Student: What is the target, and where is its site?

Tutor: It is a phage tail protein from Desulfovibrionaceae, possibly a single domain of it. The site lies on helices and mixes nonpolar and polar side chains. All structures and outcomes here are computed predictions, not measurements.

Student: The target sequence is: MKRYFSPETKSFYIEGVGSIPADAVPVTLEQHIEMQSAKENGKIIQSDENGKPVAVEPPPEPEPEPPTYEELRQTAILEKWPMAAQLEALTEAAEDPARPEKMNQLLADVQEVKAKYPKPEGE

The starting design, a 72-residue minibinder, is: SKEEFVKELKEKLEKYLKKSKFKSKKPIKDLKKLFDEELNKLKKGKASEEEFRKFFKRFLIFVDFYRKFHIQ

Folding the sequences together gives this model.
């Protein structure tokens, strides 16, 4: 049973089982089994300079990015002022007569948080 | 009906949030959750249609406040 490897798709194909890409090159059963075994052991299949399959180590997993200043600000504000409390403060400040005390404190706390986590220079 | 009216308000909020320049999906999700909770309070208090409209206008002001002060 004839087998093929496509350098473009980096996949194996068997004659009589679906379409075979035009760039596919013949491979032996031994090559196909070897690559499948390497893939099961965590390697990725690439194409070498001759269009043949080769198993290589996957690239290292990227490290998580640290939180942005915006995320730090949001977390700090929400810890003291849940969204419902912020909405309440806004609502009270919009009353007639106005009750602005919570809104005034919220705005002061927001400024304190912004000072603690300033926007990076050049943004 | 009141249910159709509430559905209309939710659809209007969706459109407003879609046009808003939030940098991520989390604040949008949190705002929708808050909106639903506040709508339920208005339903339990048997709020009038005018009270729902007043709340909705204030909530859009809150959306702008939340975007301006917490994400920027």
């Amino acid at each position: 049973m004839k087998r093929y490897f496509s350098p473009e798709t980096k996949s194996f194909y068997i004659e009589g089982v679906g379409s075979i890409p035009a760039d596919a090159v013949p491979v032996t059963l031994e090559q196909h089994i070897e690559m499948q075994s390497a893939k099961e052991n965590g390697k990725i299949i690439q194409s070498d300079e001759n269009g043949k399959p080769v198993a290589v180590e996957p690239p290292p997993e990227p490290e998580p990015e640290p939180p942005t200043y915006e995320e730090l600000r949001q977390t700090a504000i929400l810890e003291k002022w849940p969204m419902a409390a912020q909405l309440e403060a806004l609502t009270e400040a919009a009353e007639d007569p106005a009750r602005p005390e919570k809104m005034n404190q919220l705005l002061a706390d927001v400024q304190e948080v912004k000072a603690k986590y300033p926007k990076p220079e050049g943004e | 009906s009141k249910e159709e009216f509430v559905k209309e308000l939710k659809e209007k909020l969706e459109k407003y949030l879609k046009k808003s320049k939030f940098k991520s999906k989390k604040p949008i999700k949190d705002l929708k959750k808050l909106f639903d909770e506040e709508l339920n309070k208005l339903k339990k208090g048997k709020a009038s249609e005018e009270e729902f409209r007043k709340f909705f206008k204030r909530f859009l002001i809150f959306v702008d406040f939340y975007r301006k002060f917490h994400i920027q």

How do they meet?

Tutor: Binder helix 2 rests on the target's M83, A84 and L87. Helix 3 runs from the target's Q74 across L87 and L90 to M103 and L106. In a loop, binder K23 forms a salt bridge with target E70.

Student: What does R58Y+F59M+Q72Y do?

Tutor: It is expected to hurt badly, so the start remains the running best. In helix 3, R58 lies against the target's L90 and T91, and F59 against L87, while loop residue Q72 grazes target R73. The variant has no reliable placement, leaving the cause open.

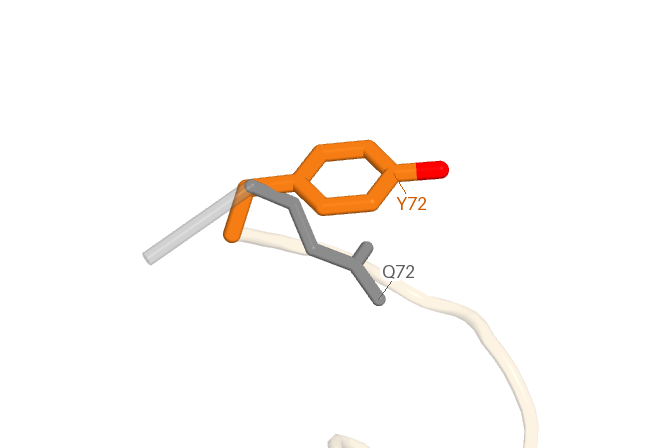
Q72Y is shown with the variant laid onto the earlier pose and no target residue near enough to draw; close-ups have old side chains gray, new ones orange and target residues blue. Each close-up shows one of several predicted models, with close polar atoms joined by dashes; a bond that most other predictions lack is treated as absent in the text.

Student: And F52M+F62Y+F69I?

Tutor: This design outperforms the start in silico and becomes the running best. All three edits are in helix 3. Y62 keeps the ring's packing on the target's Q86 and L87, adds L90, and hydrogen bonds to Q86 and the M83 backbone. Tyrosine plausibly suits this mix of greasy and polar partners. I69 settles on target V110, which F69 only brushes, and position 52 has no steady contact either way. No edit earns sole credit.

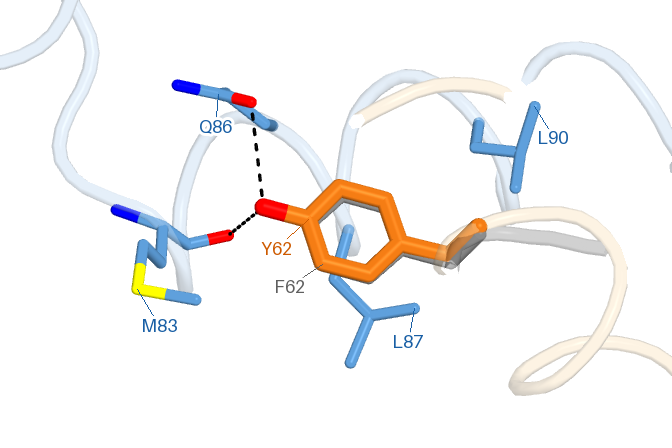
F62Y is shown with target M83, Q86, L87 and L90.

Student: What about K21G+L34F+E38Q?

Tutor: It performs about the same in silico and is not kept. In helix 2, F34 adds target L87 to leucine's contacts with M83 and A84, but Q38 largely lets go of L87. Loop position 21 stays out of the interface, and binder K23 loses its salt bridge. Gains and losses may cancel.

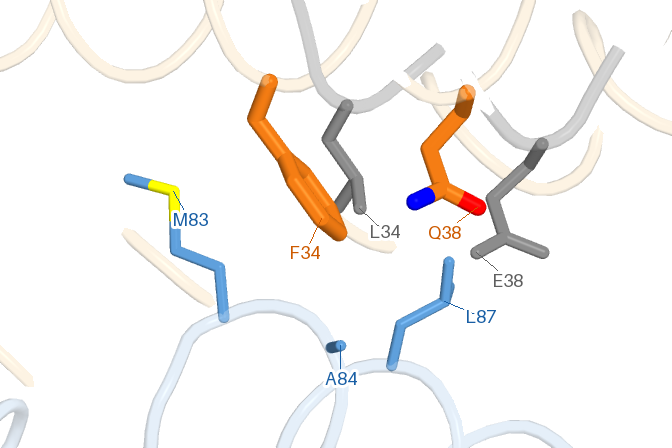
L34F and E38Q appear beside target M83, A84 and L87.

Student: How does E38D+Y66W+H70Y fare?

Tutor: It underperforms the running best by a wide margin in silico. The shorter D38 loses target L87. In helix 3, W66 trades a hydrogen bond to target Q74 for one to Q86, and Y70 adds target R73 to histidine's Q74 and I77. Binder D30 and L31 come off target M83, so the larger rings may disturb the seating of helix 2.

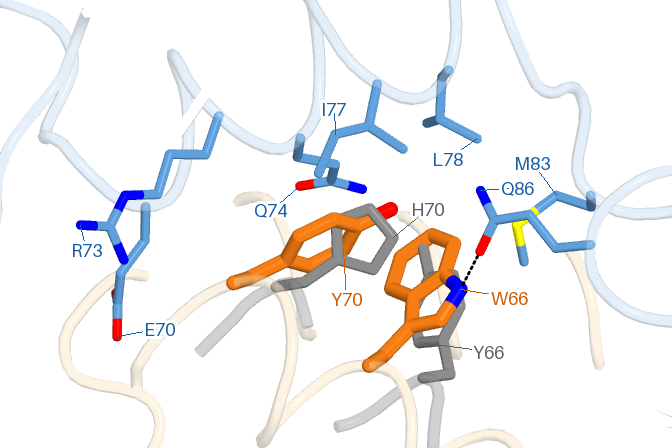
H70Y and Y66W are drawn with target E70, R73, Q74, I77, L78, M83 and Q86.

Student: What happens with K23R+Y62R+Y66H?

Tutor: It is expected to hurt greatly, and no trustworthy complex emerges. Arginine could in principle keep the salt bridge to target E70. The likelier problem is losing both tyrosines, which combine packing with hydrogen bonds around the target's Q74, M83 and Q86.

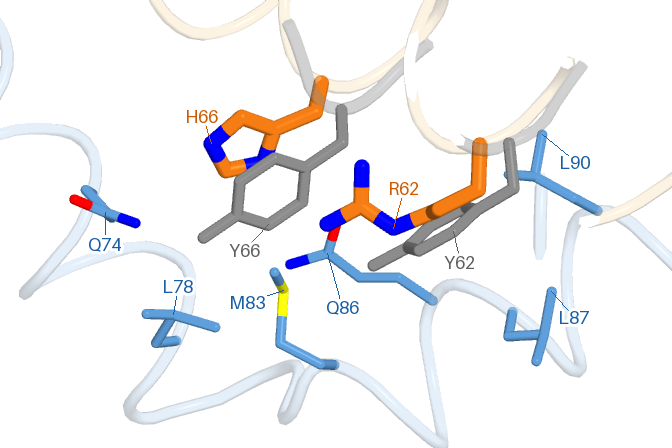
Y62R and Y66H are shown among target Q74, L78, M83, Q86, L87 and L90.

Student: And D30E+E38M+R58N?

Tutor: That design underperforms in silico and is set aside. E30 still meets target M83, but M38 only skims L87. Where R58 packs against target A94, the shorter N58 just brushes L90, T91 and A94. Thinner packing may explain the drop.

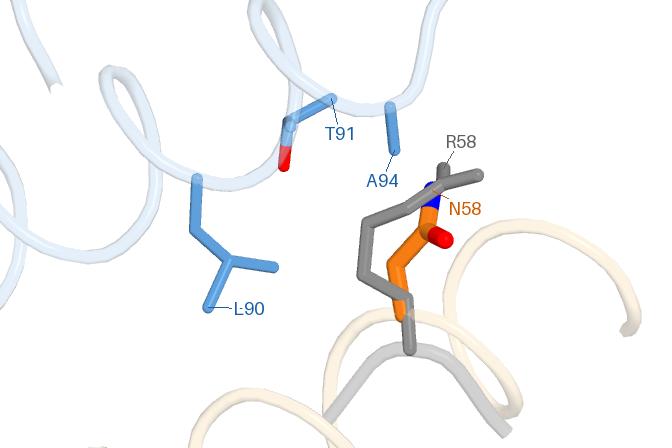
R58N appears with target L90, T91 and A94.

Student: What comes of D30K+R58G+F65V?

Tutor: It is expected to hurt severely, and the binder's position becomes uncertain. F65, in helix 3, covers the target's M103, L106 and L107, which valine is probably too short to span. G58 also gives up the side chain touching target A94 and may weaken the helix, while K30 reverses a charge beside target M83.

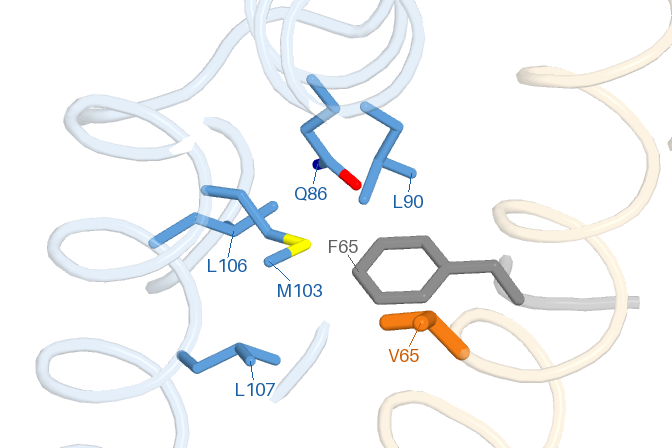
F65V is drawn with target Q86, L90, M103, L106 and L107.

Student: How about P27N+L34F+I71E?

Tutor: It is expected to help, and becomes the running best. In helix 2, N27 hydrogen bonds to target Q74, which proline's side chain cannot do, and F34 spans the target's M83, A84 and L87. At the end of helix 3, E71 drops isoleucine's faint contacts. The gain comes despite losing the K23 salt bridge and the packing of binder D30 and E38. Since L34F also appears in a design that shows no change, it cannot simply take the credit.

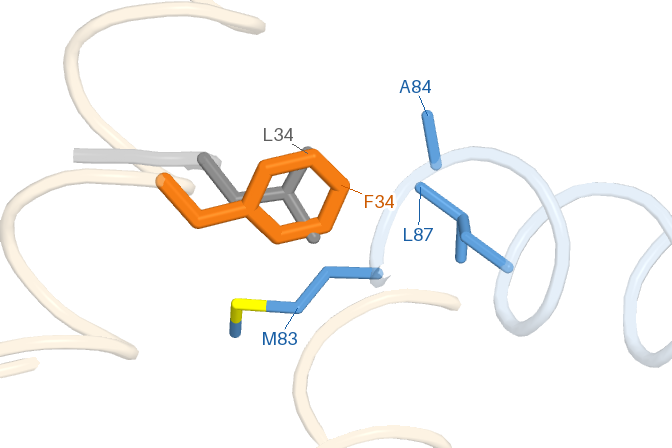
L34F is shown against target M83, A84 and L87.

Student: What does F34E+I61Y+Y62D do from there?

Tutor: It underperforms heavily in silico, with no dependable pose. Acids replace the rings lying on the target's M83 and L87, and burying charge there is probably costly. Helix 3's I61 rests on target L90, but the effect of tyrosine there cannot be separated out.

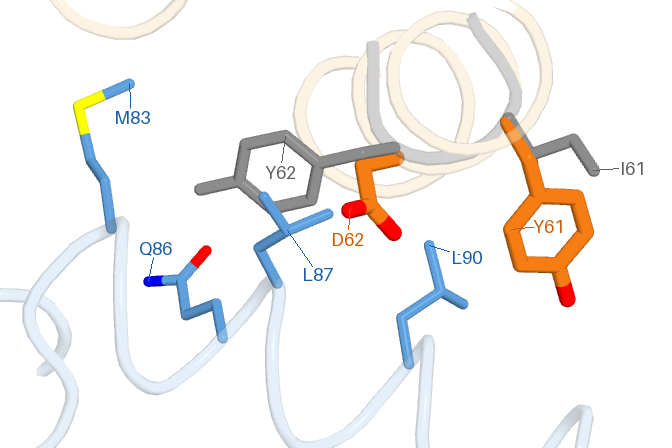
Y62D and I61Y are shown with target M83, Q86, L87 and L90, the variant laid onto the earlier pose.

Student: And N27G+F34M+F65I?

Tutor: This is expected to hurt a great deal. M34 keeps phenylalanine's partners, but G27 loses the hydrogen bond to target Q74, and I65 leaves the target's M103, L106 and L107 for L90. Either loss could be responsible.

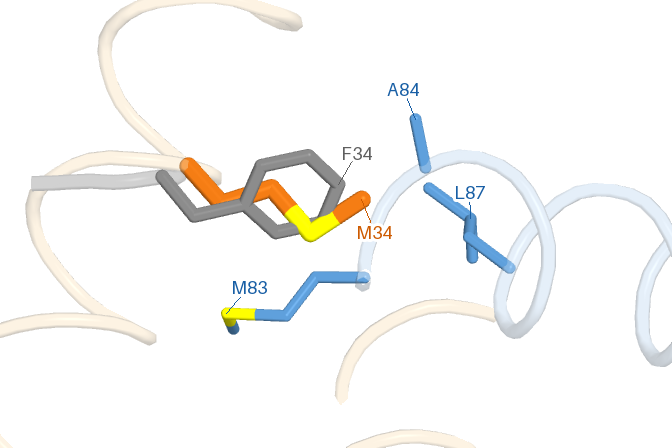
F34M appears beside target M83, A84 and L87.

Student: What about L31W+K68R+I69F?

Tutor: It underperforms sharply in silico and cannot be placed with confidence. L31, in helix 2, sits on target M83, and I69 on target V110, so bulkier rings may crowd those spots. K68, in helix 3, only grazes target K114. The start accommodates F69, so that edit alone is an unconvincing explanation.

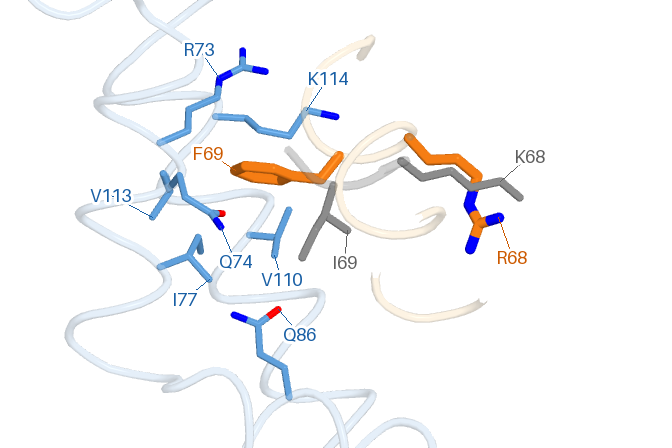
I69F and K68R are drawn with target R73, Q74, I77, Q86, V110, V113 and K114.

Student: How does Y62I+F65I+Y66F turn out?

Tutor: It is expected to hurt markedly, and the binder shifts. I62 moves to the target's L90 and T91, losing the Q86 hydrogen bond. I65 touches target L90 and M103 but misses L106 and L107. F66 keeps target M83 but cannot bond to Q74, and helix 2 loses its hold on M83. Greasiness alone seems insufficient without the right shape and polar groups.

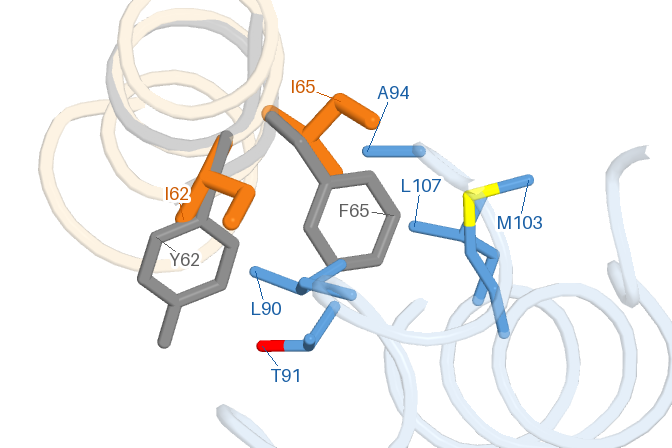
Y62I and F65I are shown with target L90, T91, A94, M103 and L107, the old binder laid onto the new pose.

Student: And D30E+L31K+Q72P?

Tutor: It underperforms by a long way in silico. Position 30 stays marginal. K31 still packs on target M83 but brings a charge to that nonpolar side chain. The backbone of Q72 hydrogen bonds to target K114, whereas P72 merely brushes the target's E70 and R73. Both changes may contribute.

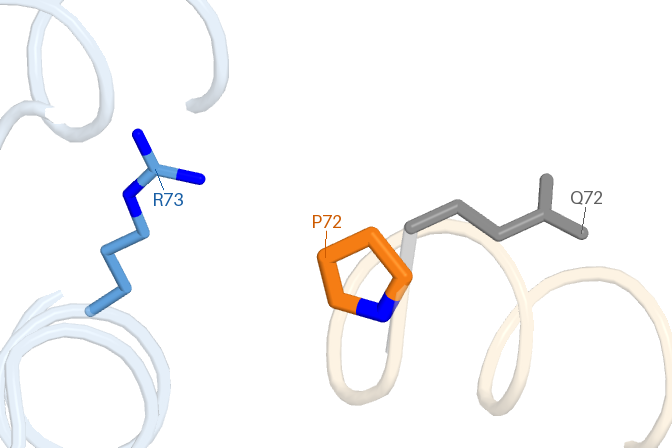
Q72P appears with target R73.

Student: What follows from F55L+Y66K+Q72L?

Tutor: It is expected to hurt substantially. Position 55, in helix 3, skims target L87 either way, and L72 keeps the backbone bond to target K114. K66, however, loses tyrosine's hydrogen bond to target Q74 and its packing on M83. Binder I61 and Y62 also slip off target L90 and L87 respectively, suggesting that the ring at 66 helps seat the helix.

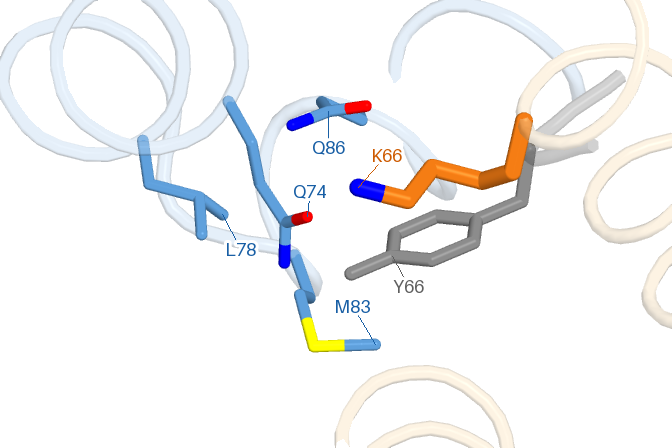
Y66K is drawn with target Q74, L78, M83 and Q86.

Student: What about L31M+F34N+Y62S?

Tutor: This design underperforms drastically in silico, and no convincing complex forms. All three positions pack on target M83, and F34 and Y62 also cover L87. Methionine is a mild change, but small, polar asparagine and serine probably leave that patch poorly covered.

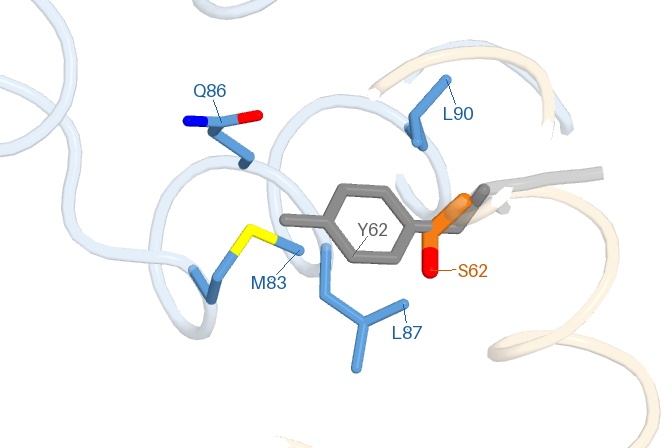
Y62S is shown with target M83, Q86, L87 and L90.

Student: And L31G+R58E+Y66F?

Tutor: It is expected to hurt. G31 loses target M83, and E58 gives up packing on target L90 for glancing contact with L87 and T91. F66 stays on M83 without the Q74 hydrogen bond. The drop is milder than with lysine at 66, perhaps because the ring survives, though the accompanying edits differ.

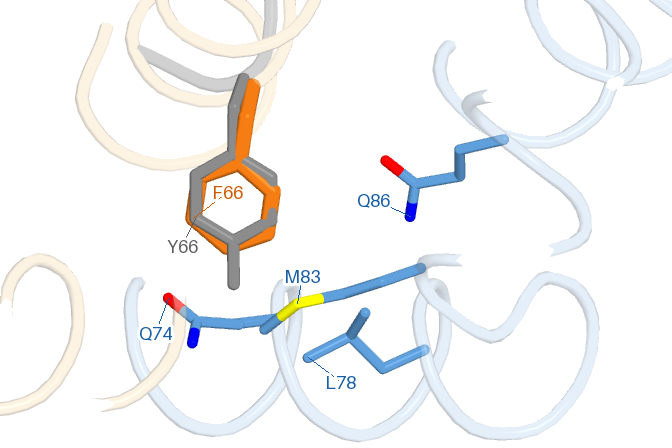
Y66F appears among target Q74, L78, M83 and Q86.

Student: How does I61N+Y62K+Y66R do?

Tutor: It underperforms severely in silico, with no credible placement. A polar side chain replaces the isoleucine on target L90, and flexible, charged ones replace both tyrosines on target M83. They can donate hydrogen bonds but probably cannot reproduce the packing.

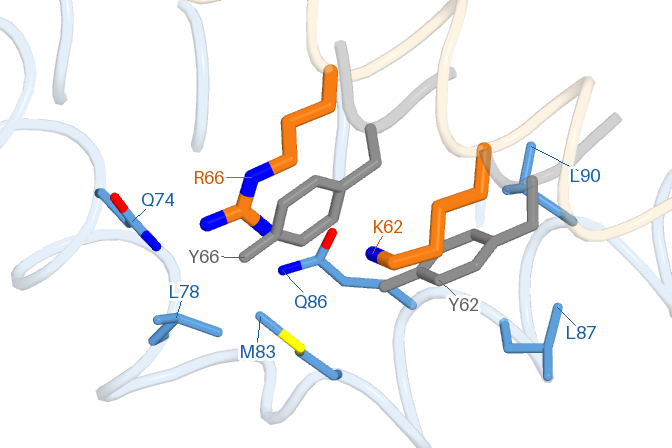
Y62K and Y66R are drawn with target Q74, L78, M83, Q86, L87 and L90.

Student: What about L31S+F55P+F65A?

Tutor: It is expected to hurt badly, and the pose is unresolved. S31 and A65 remove bulk from against the target's M83 and its M103, L106 and L107 patch. F55 hardly touches the target, but proline there could break helix 3.

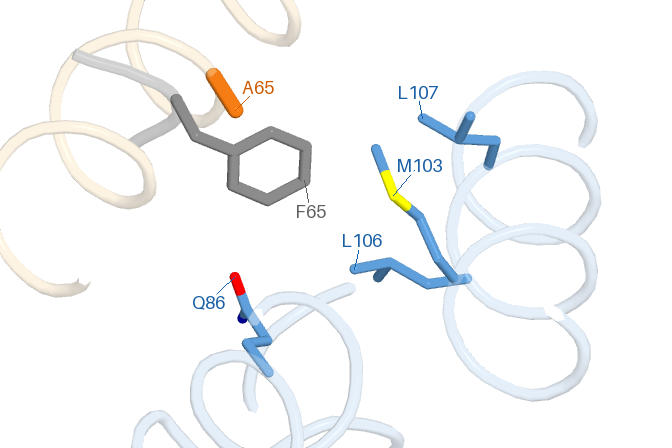
F65A is shown with target Q86, M103, L106 and L107.

Student: Which design is best overall?

Tutor: The one carrying F52M+F62Y+F69I and P27N+L34F+I71E. It far outperforms the start in silico, with a confidently predicted interface.

Its sequence is: SKEEFVKELKEKLEKYLKKSKFKSKKNIKDLKKFFDEELNKLKKGKASEEEMRKFFKRFLIYVDFYRKIHEQ

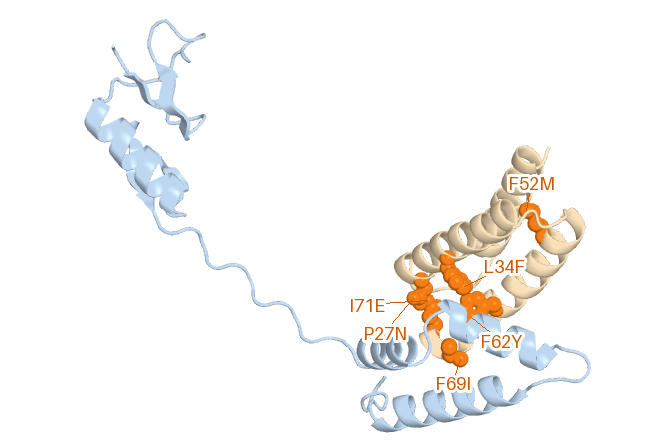
The final complex has the target in pale blue, the binder in pale orange and side chains that differ from the start as orange spheres.

Student: So what does this target want from a binder?

Tutor: The predictions favor nonpolar packing edged with hydrogen bonds. In helix 3, that means tyrosine at 62, covering the target's M83, L87 and L90 and bonding to Q86, and tyrosine at 66, on target M83 and bonding to Q74. Phenylalanine at 65 spans the target's M103, L106 and L107. Binder I61 and R58 rest on target L90, I69 on V110, and H70 on Q74 and I77. Helix 2 supplies hydrophobic L31 and F34 around target M83, with N27 bonding to Q74.

The predictions disfavor shrinking or charging the aromatic positions, straying from leucine at 31, and putting glycine or proline within helix 3. Because the edits come in groups, these are patterns and not isolated effects.